# A minibinder for a Gelidibacter winged helix-turn-helix regulator

The surface covered by the binder consisted mostly of strands and loops, with arginines scattered among aromatic and aliphatic side chains. It belonged to the target, a winged helix-turn-helix transcriptional regulator from Gelidibacter.

Target sequence: MKQQFSKYANSTAKNNFNYCRTCYNHLAGVVGVAITGAMVKRDYLKKLETAYLVTKKGWEWFSQFDISENDFNKSRRAVSRQCIDGTERRPHLAGQLGDKLLEKMLHRGWFKKIENSRELKVTSEGRQALHSYLGMDL

The first baseline was this helical, 65-residue minibinder: QMTIDEMVDLIDNGMDIDYMIEEVGVSEDKLLAIRNSDDDEELEAFFRKYEDFFREMRREYRRRQ

In silico complex, binder last:
């Protein structure tokens, strides 16, 4: 349980950080949780005890980003896992798949990195793409 | 006793990086290096160094399921 964040946690900088950021190399915050939830809702992922099952429909969806199941056989790290987001207290997609997806989204310009921070900015291109690919309204 | 796979799962899936930096005091660079490591001895040494913390986090992670 995180309790040591400032009791003044509603600052604009804190709100922006909680909205969209990285956790390790995968997407977190409000946006990361929302993206993960949208994939579950669309049956691209099925929630298991600690992981996700990536459905056949899910692998077809990920292939649009040149992501295939075969990409993940070289590491002992889990392909897809649940990470409980520190601020949202709901899962965001982690594991090698979470890492690869964020890599592809950054390459496509959906997010911009903030120098010396784990905060990400959602670009106008990102909002449009997330709406188009996942039905999300950011 | 935790397996290597369980240790990697705790870092990748059960432990938000903010918590590790703030509560455990491990640098972000070290956490990223460990997360991406395939070196079993390095992983075991890291988890042994913070063994009590990882036992507590394993309990917390399991209760969130």
């Amino acid at each position: 349980m995180k309790q040591q964040f400032s009791k003044y946690a509603n600052s604009t900088a804190k709100n922006n950080f909680n909205y969209c950021r990285t956790c390790y190399n995968h997407l977190a915050g409000v946006v990361g949780v929302a993206i993960t939830g949208a994939m579950v809702k669309r049956d691209y992922l099925k929630k298991l005890e600690t992981a996700y099952l990536v459905t056949k429909k899910g692998w077809e969806w990920f292939s649009q980003f040149d992501i295939s199941e075969n990409d993940f056989n070289k590491s002992r790290r889990a392909v897809s896992r649940q990470c409980i987001d520190g601020t949202e207290r709901r899962p965001h997609l982690a594991g090698q798949l979470g890492d690869k997806l964020l890599e592809k989204m950054l390459h496509r310009g959906w997010f911009k990195k903030i120098e010396n921070s784990r905060e990400l900015k959602v670009t106008s291109e990102g909002r449009q793409a997330l709406h188009s690919y996942l039905g999300m309204d950011l | 006793q935790m397996t290597i796979d369980e240790m990697v799962d705790l870092i990748d899936n059960g432990m938000d990086i903010d918590y590790m930096i703030e509560e455990v005091g491990v640098s972000e660079d070290k956490l990223l290096a460990i997360r991406n490591s395939d070196d079993d001895e390095e992983l075991e040494a890291f988890f042994r160094k913070y063994e009590d913390f990882f036992r507590e986090m394993r309990r917390e992670y399991r209760r969130r399921q």

However plausible, all structures and binding effects here were computed, not measured.

## Design 1

The binder received aspartate in place of Ile17, in helix 2, whose contacts were unknown because the starting design could not be placed reliably. When this change was introduced, looser binding was predicted. The variant's placement was also uncertain, so no contacts explained the loss.

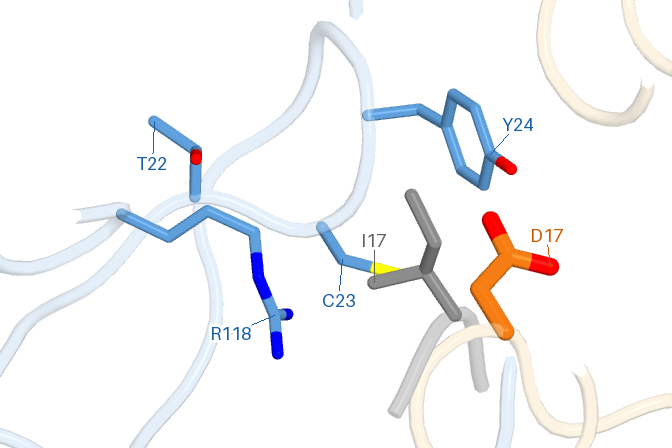
Aspartate (orange) in place of binder Ile17 (gray), with target Thr22, Cys23, Tyr24 and Arg118 (blue). Here and below, any dashes link polar atoms that lie close in one sampled model; the discussion ignores those that don't recur across predictions.

## Design 2

Methionine went in place of Asp16, a binder loop residue with unknown contacts. Predicted binding was down against the baseline. No dependable pose emerged to show why.

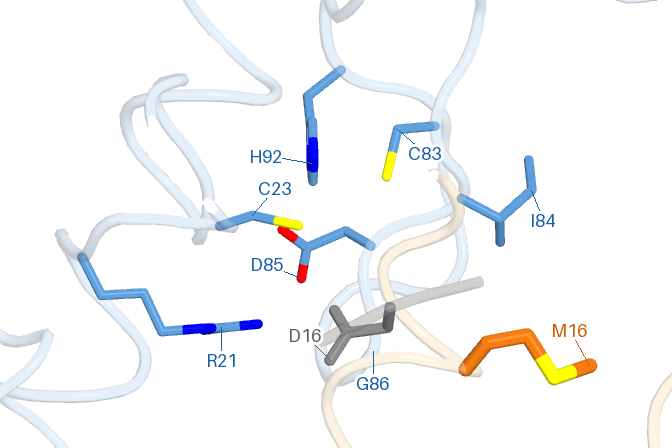
Methionine in place of binder Asp16, with target Arg21, Cys23, Asp85 and His92.

## Design 3

Binder helix 1 took leucine in place of Ile4, whose partners were likewise unknown. Modelling suggested essentially unchanged binding. The pose stayed unresolved, and this conservative change was dropped.

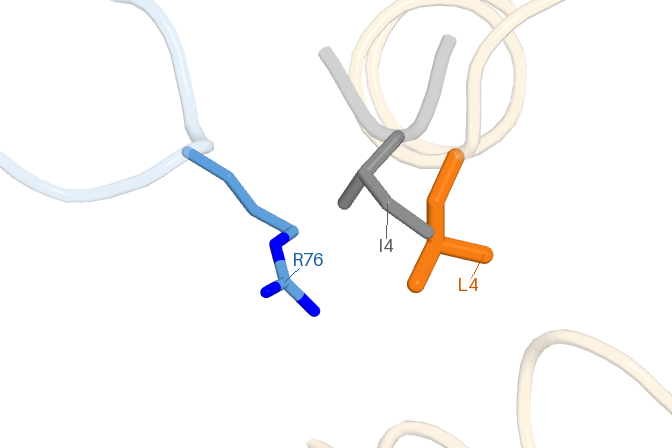
Leucine in place of binder Ile4, with target Arg76.

## Design 4

Binder helix 1 took glutamate in place of Ile11, which had no established contacts. Next to the baseline, the variant was predicted to bind far better. A credible pose appeared, with the glutamate hydrogen-bonded to target Tyr24 and salt-bridged to target Arg77. These polar links, impossible for isoleucine, probably helped orient the binder. This design became the baseline.

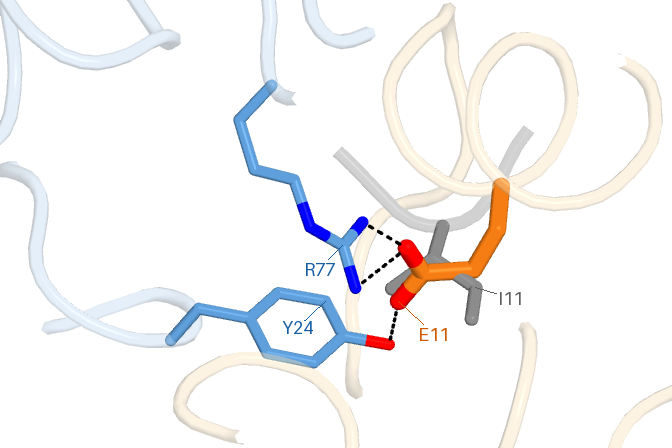
Glutamate in place of binder Ile11, with target Tyr24 and Arg77.

## Design 5

Glycine went in place of the binder's terminal Gln65, which grazed target Glu49 and Thr50. By prediction, this probably made no difference to binding. Glycine held no contact, binder Asp12 stopped packing against target Arg77, and binder Asn13 lost its hydrogen bond to target Thr50. These contacts apparently mattered little, and the baseline stood.

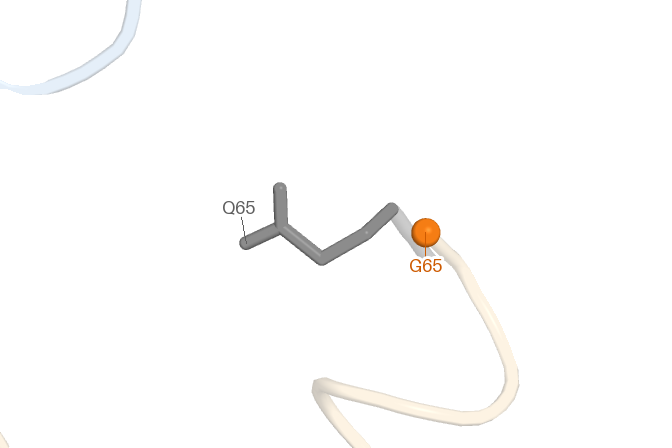
Glycine in place of binder Gln65, with the old binder laid onto the new pose.

## Design 6

Binder helix 1 took alanine in place of Asp5, which formed a salt bridge with target Arg76. The change was expected to lower affinity. Alanine made no lasting contact, and binder Asn13 lost its bond to target Thr50, although binder Gln65 settled against target Glu49. The missing charge pair was the likely cost, and aspartate stayed.

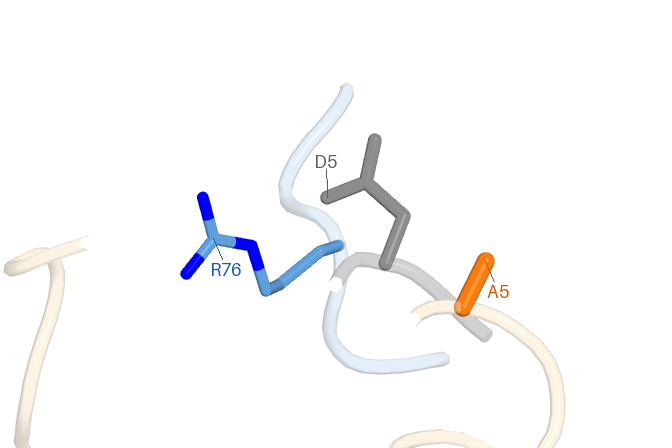
Alanine in place of binder Asp5, with target Arg76.

## Design 7

Binder helix 1 took leucine in place of Asp12, which packed and paired with target Arg77 and hydrogen-bonded to the backbone of target Ala78. With this change introduced, tighter binding was predicted.

Leucine only brushed target Tyr24, but the pose shifted. Binder Asp9 gained a backbone hydrogen bond to target Arg81, while binder Asp16 and Tyr19 met target His92 and Ile84, respectively. Binder Val8 and Glu11 let go of target Arg77. The gain seemed to come from repositioning more than from leucine's own contact. This design became the baseline.

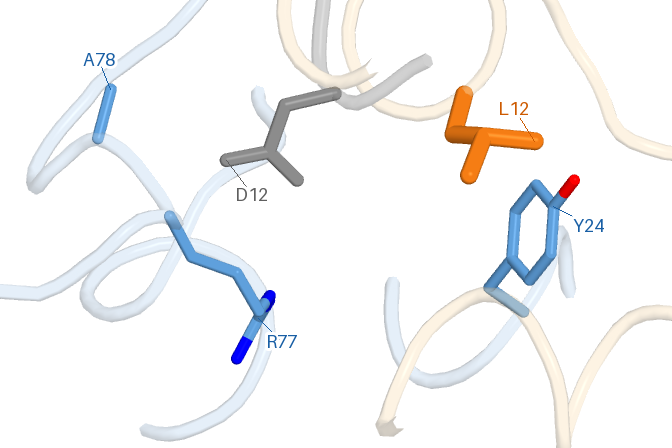
Leucine in place of binder Asp12, with target Tyr24, Arg77 and Ala78.

## Design 8

Binder helix 3 took histidine in place of Arg35, which lay against target Tyr24 and, despite their like charges, target Arg77. Computed binding was down against the baseline. Histidine kept only the tyrosine contact, and binder Tyr19 lost target Ile84 and Asp85. Those losses may have outweighed both the reduced repulsion and new packing elsewhere, on target Phe17 and Arg81.

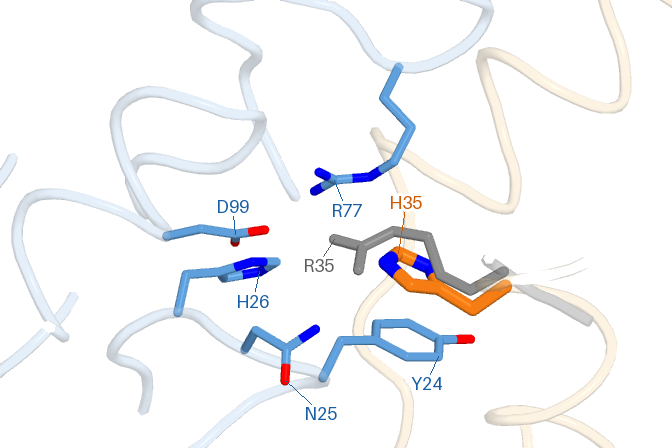
Histidine in place of binder Arg35, with target Tyr24 and Arg77.

## Design 9

Binder helix 3 took glutamine in place of Leu32, which rested on target Tyr24. The calculation suggested about the same binding. Glutamine rested on the same ring, joined by binder Leu31, so the position apparently did not require a hydrophobic side chain. The baseline stood.

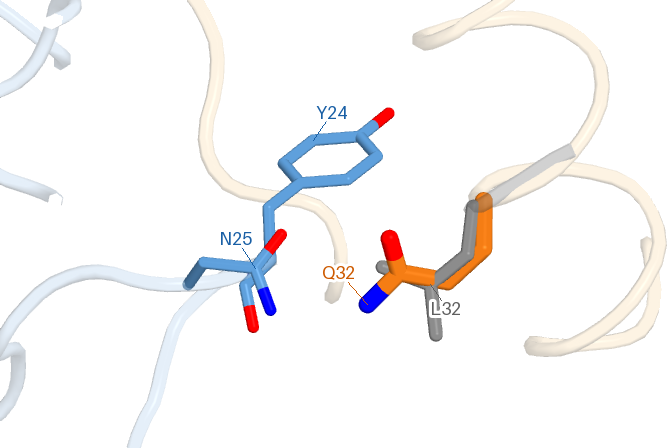
Glutamine in place of binder Leu32, with target Tyr24 and Asn25.

## Design 10

The current baseline received alanine in place of Asp5, still paired with target Arg76. Beside that baseline, the variant was predicted to bind far worse. The salt bridge vanished, as did the one between binder Glu28 and target Arg118, while binder Tyr19 and Glu23 reached target Phe5 and Met1, respectively. The aspartate plausibly helped hold this pose.

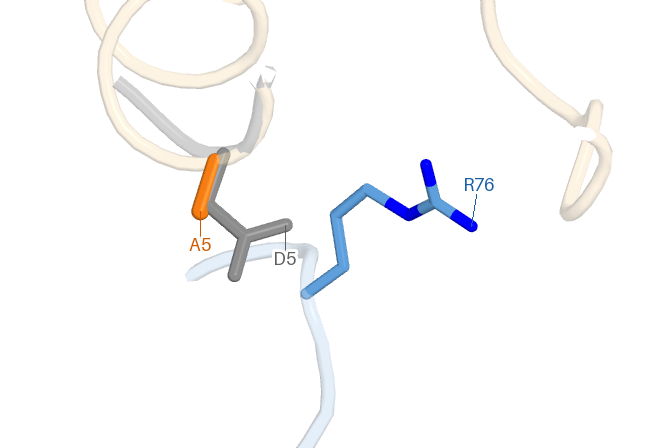
Alanine in place of binder Asp5, with target Arg76.

## Design 11

The binder received methionine in place of Leu10, valine in place of Ile17 and glutamine in place of Arg64. On the target, the leucine had skimmed Arg81, the isoleucine had covered Cys23 and Tyr24, and the arginine had sat near Arg89. Together, according to the prediction, the changes probably impaired binding. Each new residue kept the same neighbours. Valine's smaller surface may have packed less well, but no change was isolated.

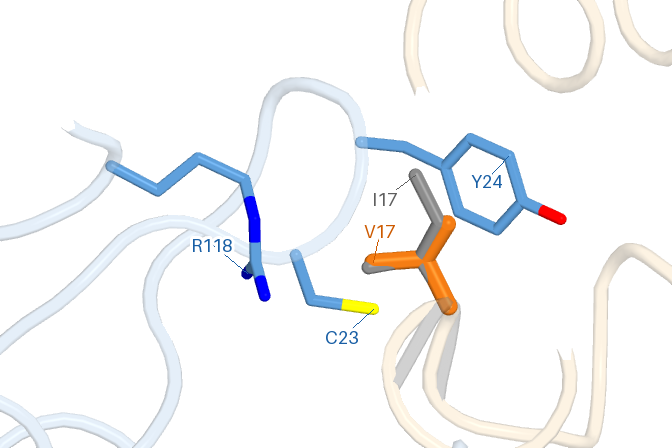
Valine in place of binder Ile17, with target Cys23, Tyr24 and Arg118.

## Design 12

Binder helix 5 took glutamate in place of Arg55, which had no persistent target contact. The change was expected to leave affinity intact. Glutamate found no partner either, probably explaining why the charge reversal was tolerated. It was not carried forward.

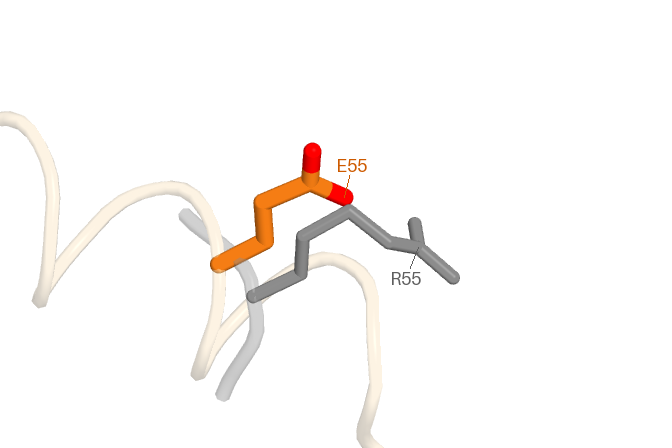
Glutamate in place of binder Arg55, with no target residue near enough to draw.

## Design 13

Binder helix 4 took glutamate in place of Asp40, which was salt-bridged to target Arg76. Introducing it gave far looser predicted binding. Glutamate made no stable contact, and binder Leu43 also lost that arginine, which instead bonded to the backbone of binder Ser37. With charge conserved, the extra methylene probably spoiled the geometry.

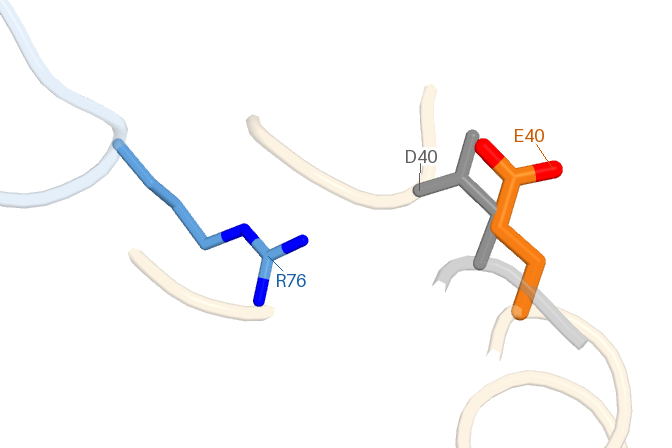
Glutamate in place of binder Asp40, with target Arg76.

## Design 14

The binder received tryptophan in place of Asp16, leucine in place of Glu28 and methionine in place of Arg64. The aspartate had paired with target Arg21, nestled against target Cys23, Asp85 and His92, and hydrogen-bonded to the target backbone at Ile84 and Gly86. The glutamate had paired with target Arg118, and the arginine had lain near target Arg89. Modelled binding was sharply down against the baseline.

The pose moved, and tryptophan lay on target Phe5. Leucine touched target Arg118 without a salt bridge, and methionine grazed target Arg89. Tryptophan was perhaps too bulky for the aspartate's polar niche, though the changes could not be separated.

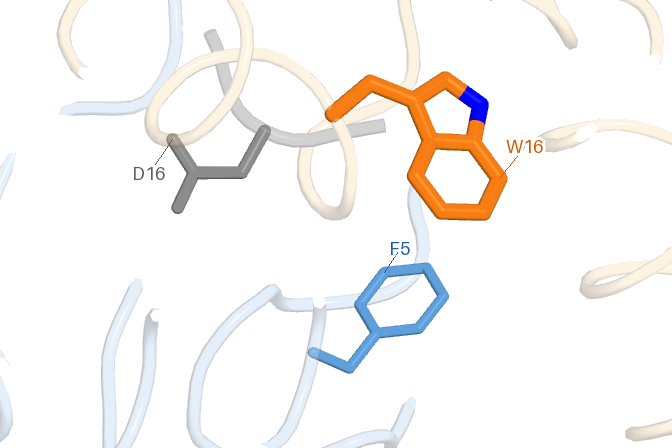
Tryptophan in place of binder Asp16, with target Phe5 and the old binder laid onto the new pose.

## Design 15

Binder helix 4 took tryptophan in place of Leu43, which leaned on target Arg76. Modelling suggested much poorer binding. Tryptophan held no target contact, and binder Tyr19 lost target Ile84 and Asp85. The large ring probably could not fit as leucine had, disturbing the wider interface.

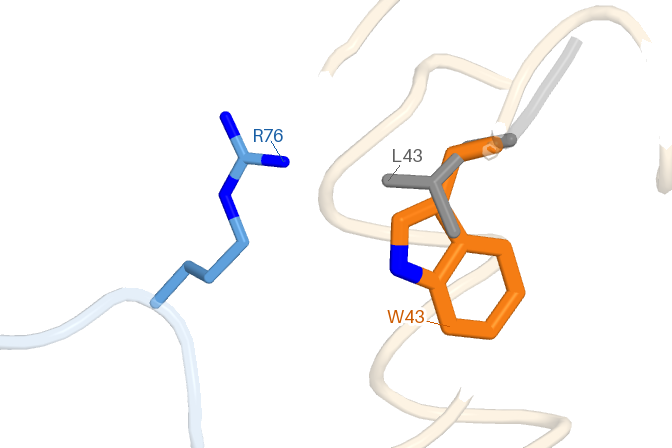
Tryptophan in place of binder Leu43, with target Arg76.

## Design 16

The binder received methionine in place of Arg35, which lay against target Tyr24 and Arg77. Compared with the baseline, the variant was predicted to bind far worse. It could not be placed reliably, so contacts offered no explanation. As with histidine, removing the positive charge alone brought no benefit.

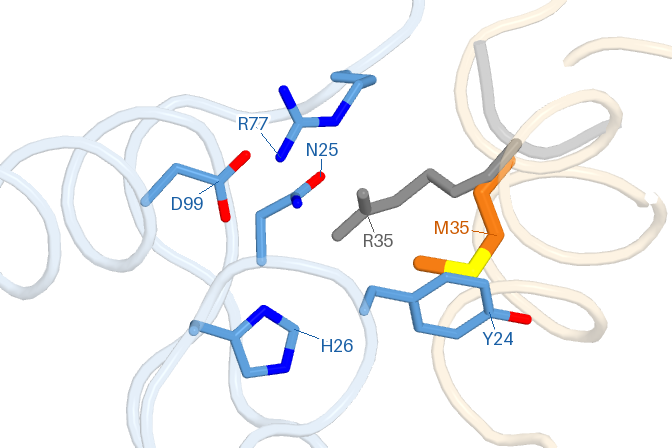
Methionine in place of binder Arg35, laid onto the earlier pose, with target Tyr24 and Arg77.

## Design 17

The binder received valine in place of Glu11, glutamine in place of Leu32 and histidine in place of Arg35. The glutamate no longer had a steady partner, the leucine touched target Tyr24, and the arginine touched target Tyr24 and Arg77. By prediction, the combination probably improved binding greatly.

Valine made no lasting contact, and glutamine skimmed target Tyr24 and Arg118. Histidine packed against that tyrosine, and its backbone hydrogen-bonded to target Arg77. Binder Asn13 gained bonds to the target backbone at Arg76 and Ala78, while binder Asp5 lost its salt bridge and binder Asp9 and Gly14 lost backbone hydrogen bonds. Alone, histidine had been unfavourable and glutamine neutral, and valine was untested, so the changes may have worked jointly. All were kept.

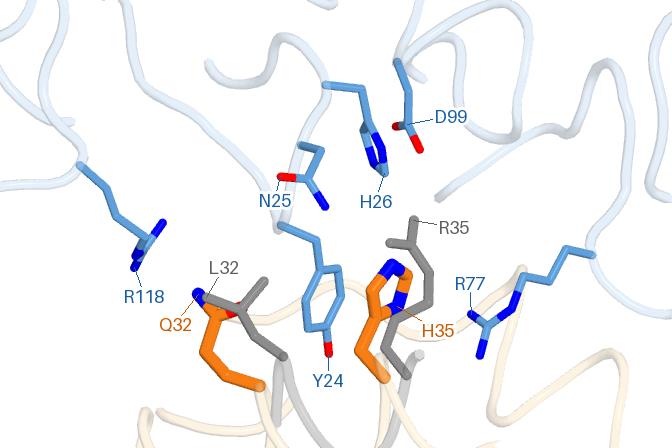
Histidine in place of binder Arg35 and glutamine in place of binder Leu32, with target Tyr24, Arg77 and Arg118.

## The resulting binder

Design 17 was the best overall, with a confidently modelled interface and far better predicted binding than the start. It carried Val11, Leu12, Gln32 and His35.

Final sequence: QMTIDEMVDLVLNGMDIDYMIEEVGVSEDKLQAIHNSDDDEELEAFFRKYEDFFREMRREYRRRQ

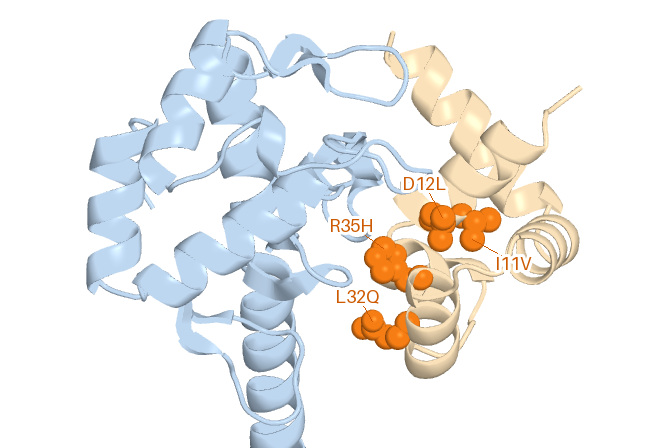
The whole final complex, with the target pale blue, the binder pale orange and side chains differing from the start as orange spheres.

## What this target wants

The predictions favoured acidic side chains facing the target's arginines. In the final pose, binder Asp9 paired with target Arg81, and binder Glu23, Asp38 and Asp40 with target Arg89, Arg77 and Arg76, respectively. Binder Asp18 and Glu28 shared target Arg118, with the aspartate also reaching target Arg21.

Hydrophobic and aromatic side chains supplied packing: binder Ile17 and His35 against target Tyr24, and binder Tyr19, Met57 and Tyr61 against target Ile84. Short polar side chains, binder Asn13 and Asp16, bonded to the target's backbone.

The predictions argued against lengthening binder Asp40, enlarging binder Leu43, putting large hydrophobic residues at binder position 16 or placing aspartate at position 17. Alanine in place of binder Asp5 fared badly in both backgrounds, although the final pose lacked that salt bridge. Binder positions 11 and 35 depended on context: glutamate at 11 helped early but was later dispensable, and histidine at 35 was favoured only alongside other changes.